# Side-chain replacements in a minibinder against a Spirochaetota adenosine monophosphate-protein transferase

This site posed a problem of mixed chemistry. Loops offered backbone hydrogen-bonding groups beside aromatic rings, while a helix placed aliphatic side chains among lysines. A binder had to cover nonpolar surface without stranding polar groups.

The target was an adenosine monophosphate-protein transferase from Spirochaetota, possibly a single domain of it: MEIKSQTINFDGSINIILGQSHFIKTVDDLSQIIVTTVPNAQYAVAFCEASGEALIRHNSNDDNLKQKAITIMQDIKAGHSFVILLGNFYPINILSKVKACDEVVNIYCATANPVTVLTVSNENGAGIIGVIDGTSPKGVENENDIINRRALLKKIGYTF

The starting design was a helical, 91-residue minibinder: MTEQQRIHLAGIARRMMRALRAGDAPMFYMALAQLVDASRDADPDFYRAAKRFYERALLDPEEARPDVLRRNLEDLAREPLPEDYDDIRSQ

Folding the sequences together gives this model.
């Protein structure tokens, strides 16, 4: 088996959550989490069913995000994987609730960065073995970097 | 800068403009931080100007110079900046 890679790269206003879940209810449950948590959310959810009809299941309130989410899942092809596209909000707004969702097994990444998804396949299907989320670190933060980080968190409402 | 990098930066710039039109200062600063990070490898000259503005806007808003970014943001987003761009610090 060989490792294959696929790049997910949209305009930087779109965030993604890529994960694994075990049941087709995923699409409705994740949609409900989004709409009850984020007023006026623009989103799409897509999920690869892994058996039976083995369809890509989806729900969205934005046709452009819907098509992007379906294309991502068609390209990844990993059974029981899902993607959430976040058009006007951030993963931190919903991620704790997504992790607590009964059928959610794993989160591979949550980011606005370009992502490379690494898969392997056998004769039946594909599996996600990892992601490359953005770039490797460029250094270690210094005292000014710490001050700036804390000031940003205060401006956006996440003080420590 | 590659075309994919330009598309990526353009999306962030449009999010910043949306935040300005909505008066959403938290969204503006989050998008500005994202823009600074994303520009580092794509456009080093813009990165240095954006980082300087960002740090001043966070810590010393009276010394921030929002006009240093105007041309680049308008070029990236392919639309004019909102007229109240220079006043975002007061929000």
């Amino acid at each position: 088996m060989e490792i294959k890679s696929q790049t997910i790269n949209f305009d930087g206003s779109i965030n993604i959550i890529l994960g694994q879940s075990h049941f087709i209810k995923t699409v409705d449950d994740l949609s409900q989490i989004i709409v009850t948590t984020v007023p006026n959310a623009q989103y799409a959810v897509a999920f690869c069913e892994a058996s039976g009809e083995a369809l890509i299941r989806h729900n969205s309130n934005d046709d452009n995000l819907k098509q992007k989410a379906i294309t991502i899942m068609q390209d990844i092809k990993a059974g029981h994987s899902f993607v959430i596209l976040l058009g006007n909000f951030y993963p931190i707004n919903i991620l704790s609730k997504v992790k607590a969702c009964d059928e959610v097994v794993n989160i591979y990444c949550a980011t606005a960065n370009p992502v490379t998804v690494l898969t392997v396949s056998n004769e039946n299907g594909a599996g996600i073995i990892g992601v490359i989320d953005g770039t490797s670190p460029k250094g270690v933060e210094n005292e000014n970097d710490i001050i700036n980080r804390r000031a940003l968190l205060k401006k956006i409402g996440y003080t420590f | 800068m590659t075309e994919q990098q330009r598309i990526h930066l353009a999306g962030i710039a449009r999010r910043m403009m949306r935040a300005l039109r909505a008066g959403d200062a938290p969204m503006f600063y989050m998008a500005l931080a994202q823009l600074v990070d994303a520009s580092r490898d794509a456009d080093p000259d813009f990165y240095r100007a954006a980082k300087r503005f960002y740090e001043r806007a966070l810590l010393d808003p009276e010394e921030a110079r929002p006009d240093v970014l105007r041309r680049n943001l308008e070029d990236l987003a392919r639309e004019p900046l909102p007229e109240d761009y220079d006043d975002i610090r007061s929000q």

All complexes were modeled, so structures and binding outcomes alike were predictions rather than measurements. Each variant was built on, and compared with, the best design so far, called the current lead. Replacements always refer to the binder.

## R15M

R15M, in helix 1, was predicted to boost binding and became the current lead. Arginine had hydrogen-bonded to target Y90 and the backbone of S13 and G87. Methionine gave up those bonds but kept contact with S13 and Y90 and added N88. A flexible nonpolar chain probably suited this aromatic neighborhood better than a charge that was costly to desolvate.

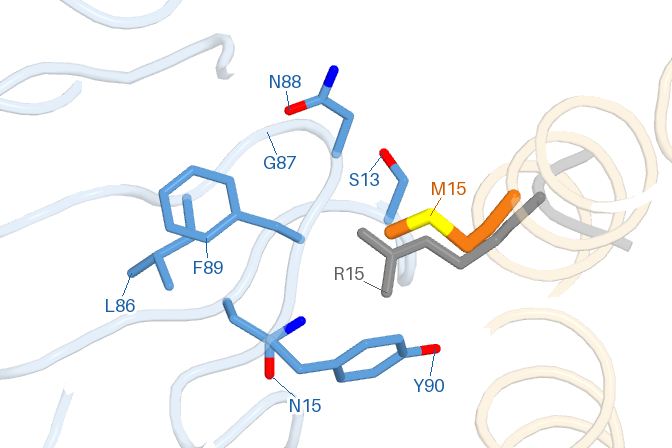
R15M near target S13, G87, N88 and Y90, with the old side chain gray, the new one orange and target residues blue. Throughout, dashed lines are the polar contacts of just the one model drawn; the text goes by what most predictions agree on, which may be fewer bonds.

## A25E and D37S

Together, A25E and D37S in helix 2 gave a predicted gain and were carried forward. Neither original residue had steadily contacted the target. Glutamate formed a salt bridge with target K155, while serine made no lasting contact. The bridge was a plausible cause, although neither replacement was tested alone.

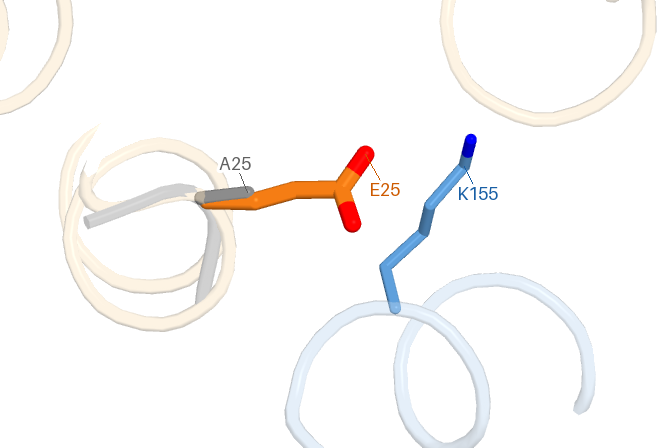
A25E beside target K155.

## M27F and R89V

The pair M27F and R89V was predicted to diminish binding and was dropped. In helix 2, phenylalanine kept methionine's contacts with target F89 and Y90 and added N88. In helix 5, valine lost arginine's faint contact with target S13 and Q42. These contacts did not clearly explain the loss.

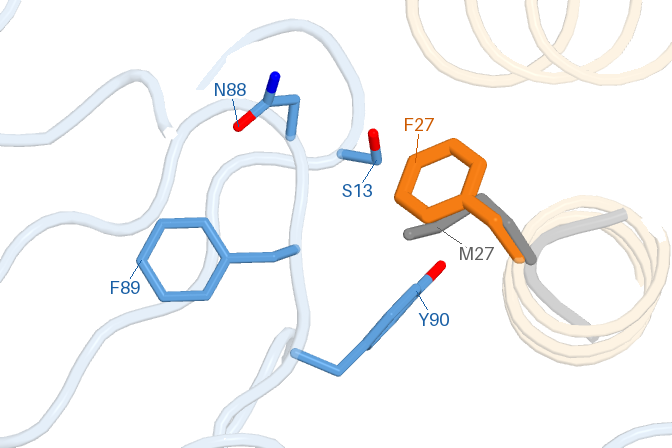
M27F with target N88, F89 and Y90.

## I12T

I12T, in helix 1, was predicted to be tolerated, with essentially no change, and the current lead stood. Threonine rested against target G12 as isoleucine had, suggesting that a smaller, more polar branched residue sufficed.

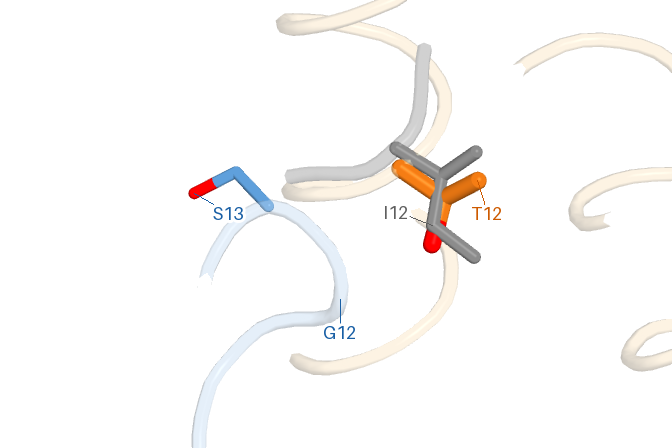
I12T beside target G12 and S13.

## H8Y, R21K, Y29F and E55D

Combining H8Y, R21K, Y29F and E55D brought a large predicted loss, and the variant was discarded. In helix 1, tyrosine traded histidine's hydrogen bond to the target F10 backbone for one to A112. In helix 3, the shorter aspartate lost glutamate's hydrogen bond to target N148. Binder F29 still met target K155, and position 21 remained outside the interface. Either altered hydrogen bond could have contributed.

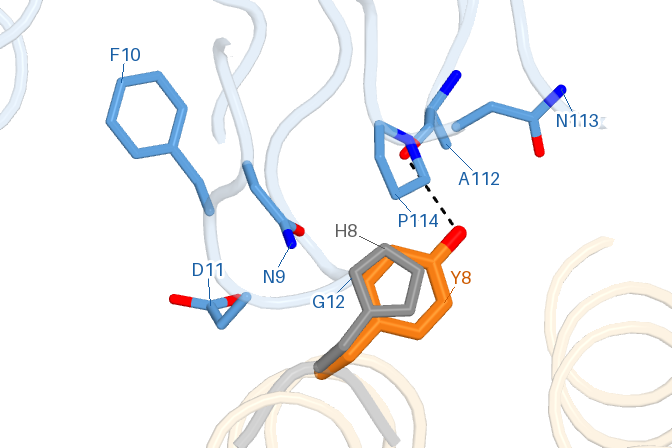
H8Y among target F10, D11, G12, A112 and P114.

## Q34N

Q34N, in helix 2, was predicted to be damaging and was not kept. Glutamine had hydrogen-bonded to target Y90 and the G12 backbone, whereas asparagine only grazed Y90 and A112. Shortened by one methylene, the same amide apparently could not reach its partners.

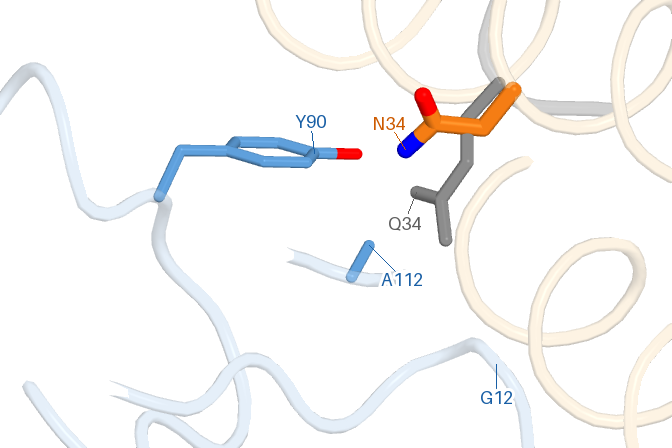
Q34N with target G12, Y90 and A112.

## I7S, G11N, M15W and A33Y

A large predicted loss followed I7S, G11N, M15W and A33Y, which were all discarded. No reliable complex emerged, so the new contacts were unknown. Binder G11, M15 and A33 had faced target G12, Y90 and L152, respectively, and enlarging them may have crowded the interface. Serine also removed much of the side chain that had met target D11.

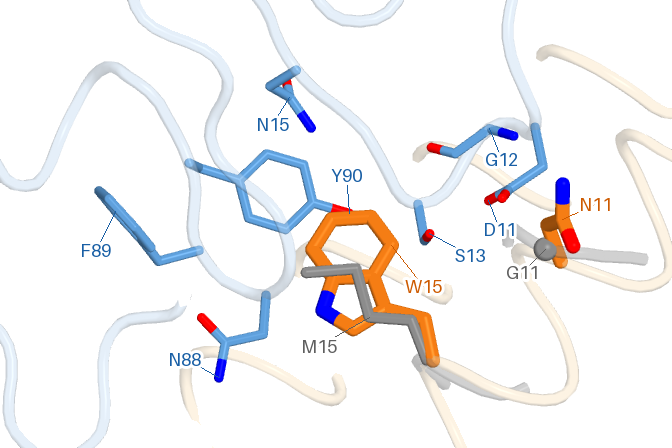
M15W and G11N, laid onto the earlier design's pose, near target D11, G12, S13 and Y90.

## G11A, E25P, Y29H and E55D

G11A, E25P, Y29H and E55D were predicted to diminish binding sharply, leaving the current lead in place. The binding geometry was uncertain. Proline removed the charge paired with target K155, histidine offered that lysine a smaller ring, and aspartate shortened the partner of target N148. Alanine added bulk near target G12. No single cause could be separated.

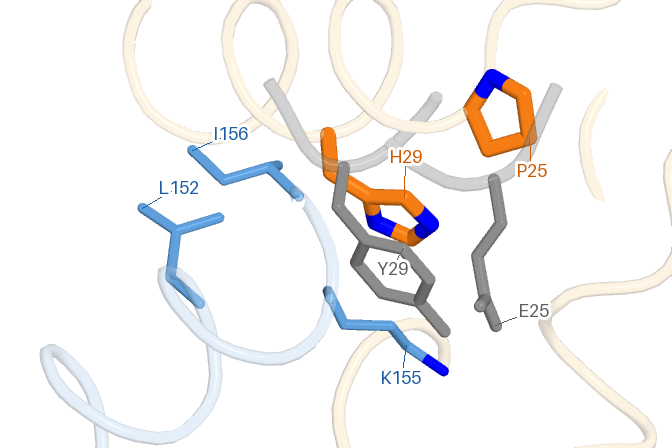
Y29H and E25P near target L152, K155 and I156.

## M15W, P26E, Y29D and R89L

The variant carrying M15W, P26E, Y29D and R89L was predicted to be severely damaging and was set aside. It could not be placed reliably. Carboxylates replaced the rings that had lain against target I156 and K155, possibly sacrificing nonpolar contact, and tryptophan may have been too bulky beside target Y90. Binder R89 had been peripheral.

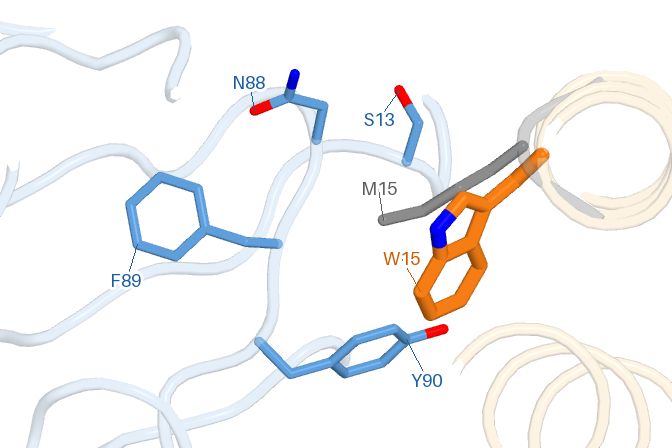
M15W, laid onto the earlier design's pose, with target S13, N88, F89 and Y90.

## E25N and Y29E

E25N with Y29E produced a large predicted loss and was not retained. Both original residues had engaged target K155, through a salt bridge and ring contact, respectively. No dependable complex was obtained, but moving the negative charge one helical turn apparently could not substitute for that arrangement.

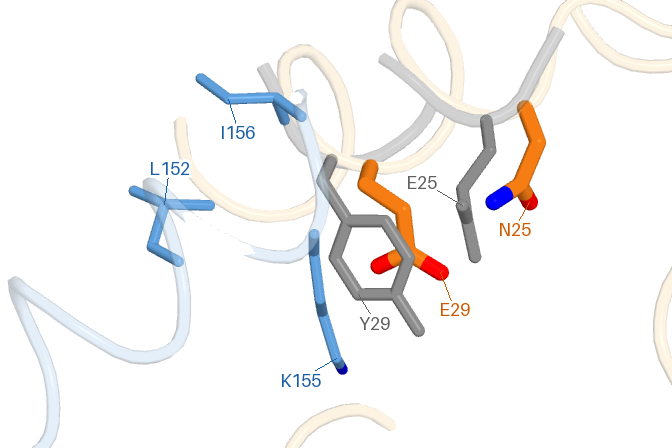
Y29E and E25N near target L152, K155 and I156.

## I12T, P26A, L59F and P80E

The set I12T, P26A, L59F and P80E was predicted to be advantageous and became the current lead. In helix 3, phenylalanine settled against target I147, N148 and A151, which leucine had only brushed. Binder A26 preserved contact with target I156, T12 loosened from target G12, and E80 made no steady contact.

Binder H8 switched its hydrogen bond from the target F10 backbone to A112, while the E25 salt bridge and E55 hydrogen bond disappeared, so those bonds appeared dispensable here. Fuller coverage of the target helix might have explained the gain, but L59F was not isolated.

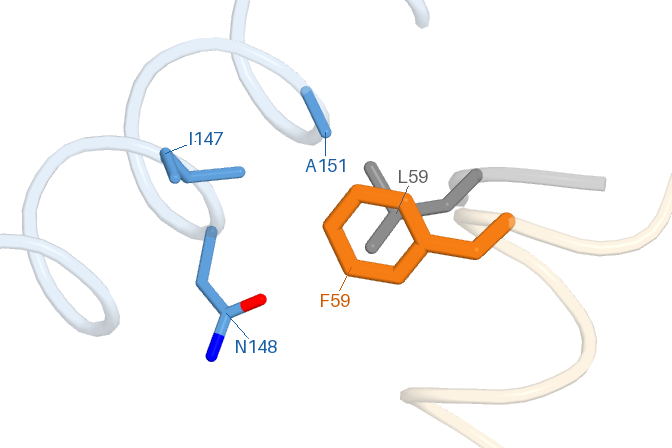
L59F with target I147, N148 and A151.

## Q4Y, D41N, A57D and L58V

Q4Y, D41N, A57D and L58V together were predicted to be strongly damaging and were dropped. The model gave no trustworthy arrangement. The replacements removed the amide bonded to target N9 and the charge paired with K138, shortened the side chain against A151 and L152, and added a charge near K155. Any of these could have mattered.

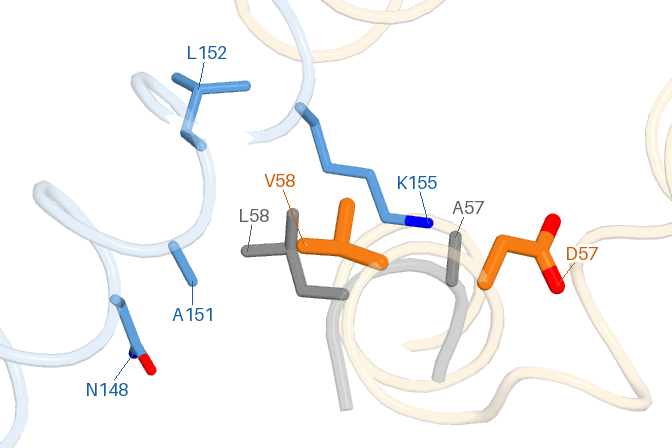
L58V and A57D near target A151, L152 and K155.

## Q4S, I7Y, L58M and F59T

With Q4S, I7Y, L58M and F59T, the predicted loss was large, and the current lead remained. Serine still hydrogen-bonded to target N9, while tyrosine and methionine extended their positions' contacts to target F10 and K155, respectively. Threonine, however, lost the ring's hold on target I147, N148 and A151. Uncovering that patch may have outweighed the additions.

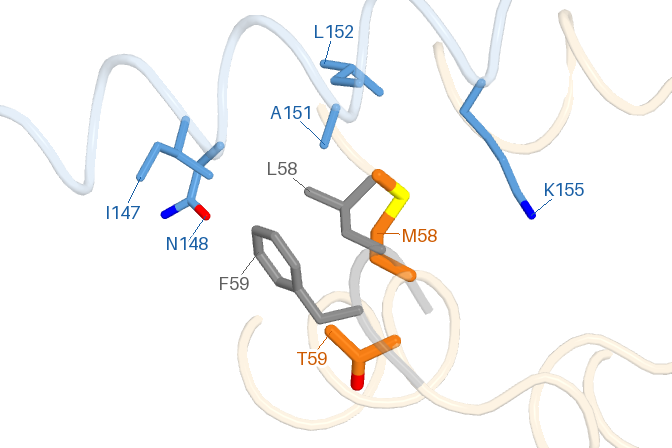
L58M and F59T with target I147, N148, A151, L152 and K155.

## M30R

M30R, in helix 2, was predicted to diminish binding and was not adopted. Arginine met target Y90 and I156 as methionine had, but binder Q34 lost its hydrogen bond to Y90, H8 lost its bond to target A112, and M15 left target F89. A charge in this nonpolar patch probably unsettled the surrounding fit.

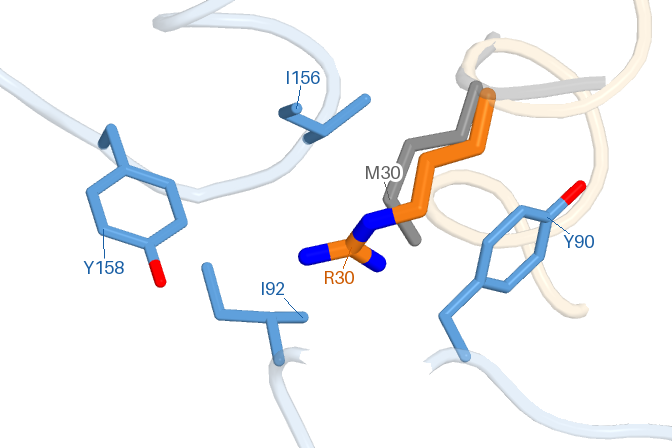
M30R with target Y90, I92, I156 and Y158.

## M15R, M30F, Q34R and F59L

Introducing M15R, M30F, Q34R and F59L gave a large predicted loss, and none was kept. Binder R15 hydrogen-bonded to the target S13 backbone but lacked methionine's contacts with N88, F89 and Y90. Binder R34 bonded to target N113 instead of G12 and Y90. Phenylalanine preserved position 30's contacts, while leucine only skimmed the target helix. The loss was consistent with the earlier single replacements at binder positions 15 and 34.

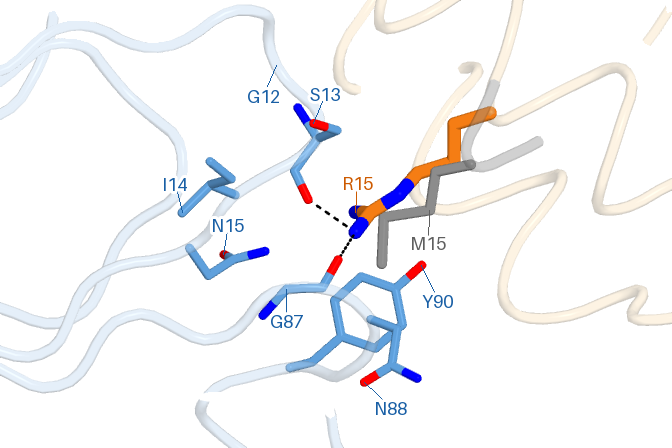
M15R near target S13, G87, N88 and Y90.

## M15Q and A33V

M15Q plus A33V was predicted to be damaging and was discarded. Glutamine retained only target S13 among methionine's partners, and valine touched target L152 as alanine had. Binder Q34 also lost its hydrogen bonds to target G12 and Y90. Polarity at position 15 was a likely factor, though valine's extra bulk could have contributed.

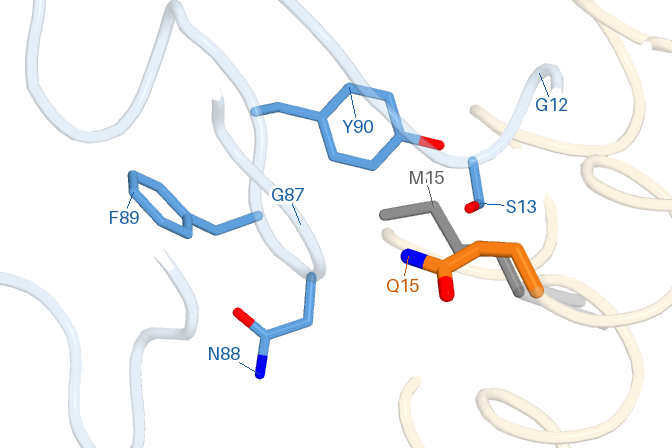
M15Q with target S13, N88, F89 and Y90.

## Q4N, E25Y, A33V and L58Q

Q4N, E25Y, A33V and L58Q were predicted to diminish binding greatly and were not carried forward. Asparagine lost the hydrogen bond to target N9, tyrosine made no steady contact, and valine stayed against target L152. Glutamine bonded to the target A151 backbone but left L152, while binder F59 slipped from target I147. The new bond may have been poor compensation for lost nonpolar contact.

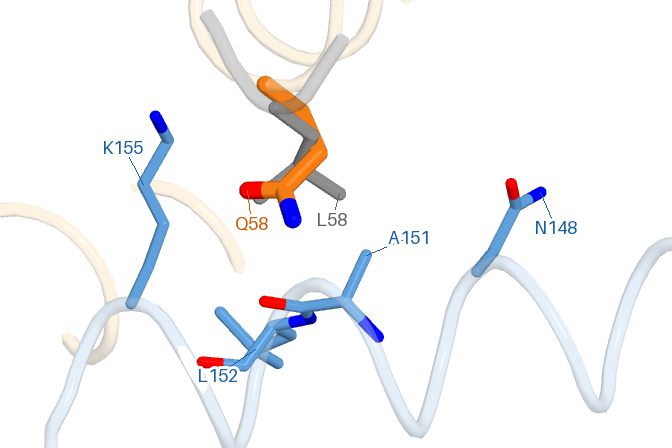
L58Q with target A151, L152 and K155.

## The final design and what the target favored

The best design carried I12T, R15M, A25E, P26A, D37S, L59F and P80E. It showed a large predicted gain over the start, with a confidently modeled interface.

Its sequence was: MTEQQRIHLAGTARMMMRALRAGDEAMFYMALAQLVSASRDADPDFYRAAKRFYERALFDPEEARPDVLRRNLEDLAREELPEDYDDIRSQ

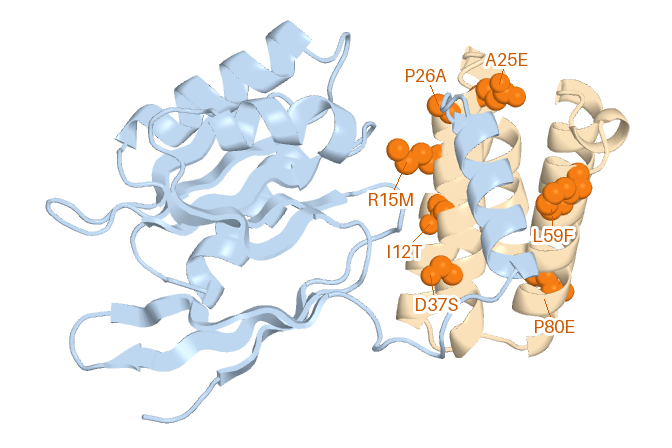
The final complex, with the target pale blue, the binder pale orange and side chains differing from the start as orange spheres.

The predictions favored flexible nonpolar side chains around target Y90, with methionine at binder positions 15 and 30, and a glutamine at 34 long enough to hydrogen-bond to target G12 and Y90. Single replacements supported these preferences most directly.

Combined replacements suggested that the target helix preferred nonpolar cover: binder F59 over I147 and A151, L58 and a small A33 against L152, and Y29 along K155. Binder Q4, H8 and D41 supplied polar links to target N9, A112 and K138, respectively, although their individual contributions remained unresolved.

The predictions disfavored arginine at binder positions 15 and 30 and a shorter amide at 34. Less conclusively, they argued against tryptophan or glutamine at 15, acidic residues at 29 and polar residues at 58 or 59.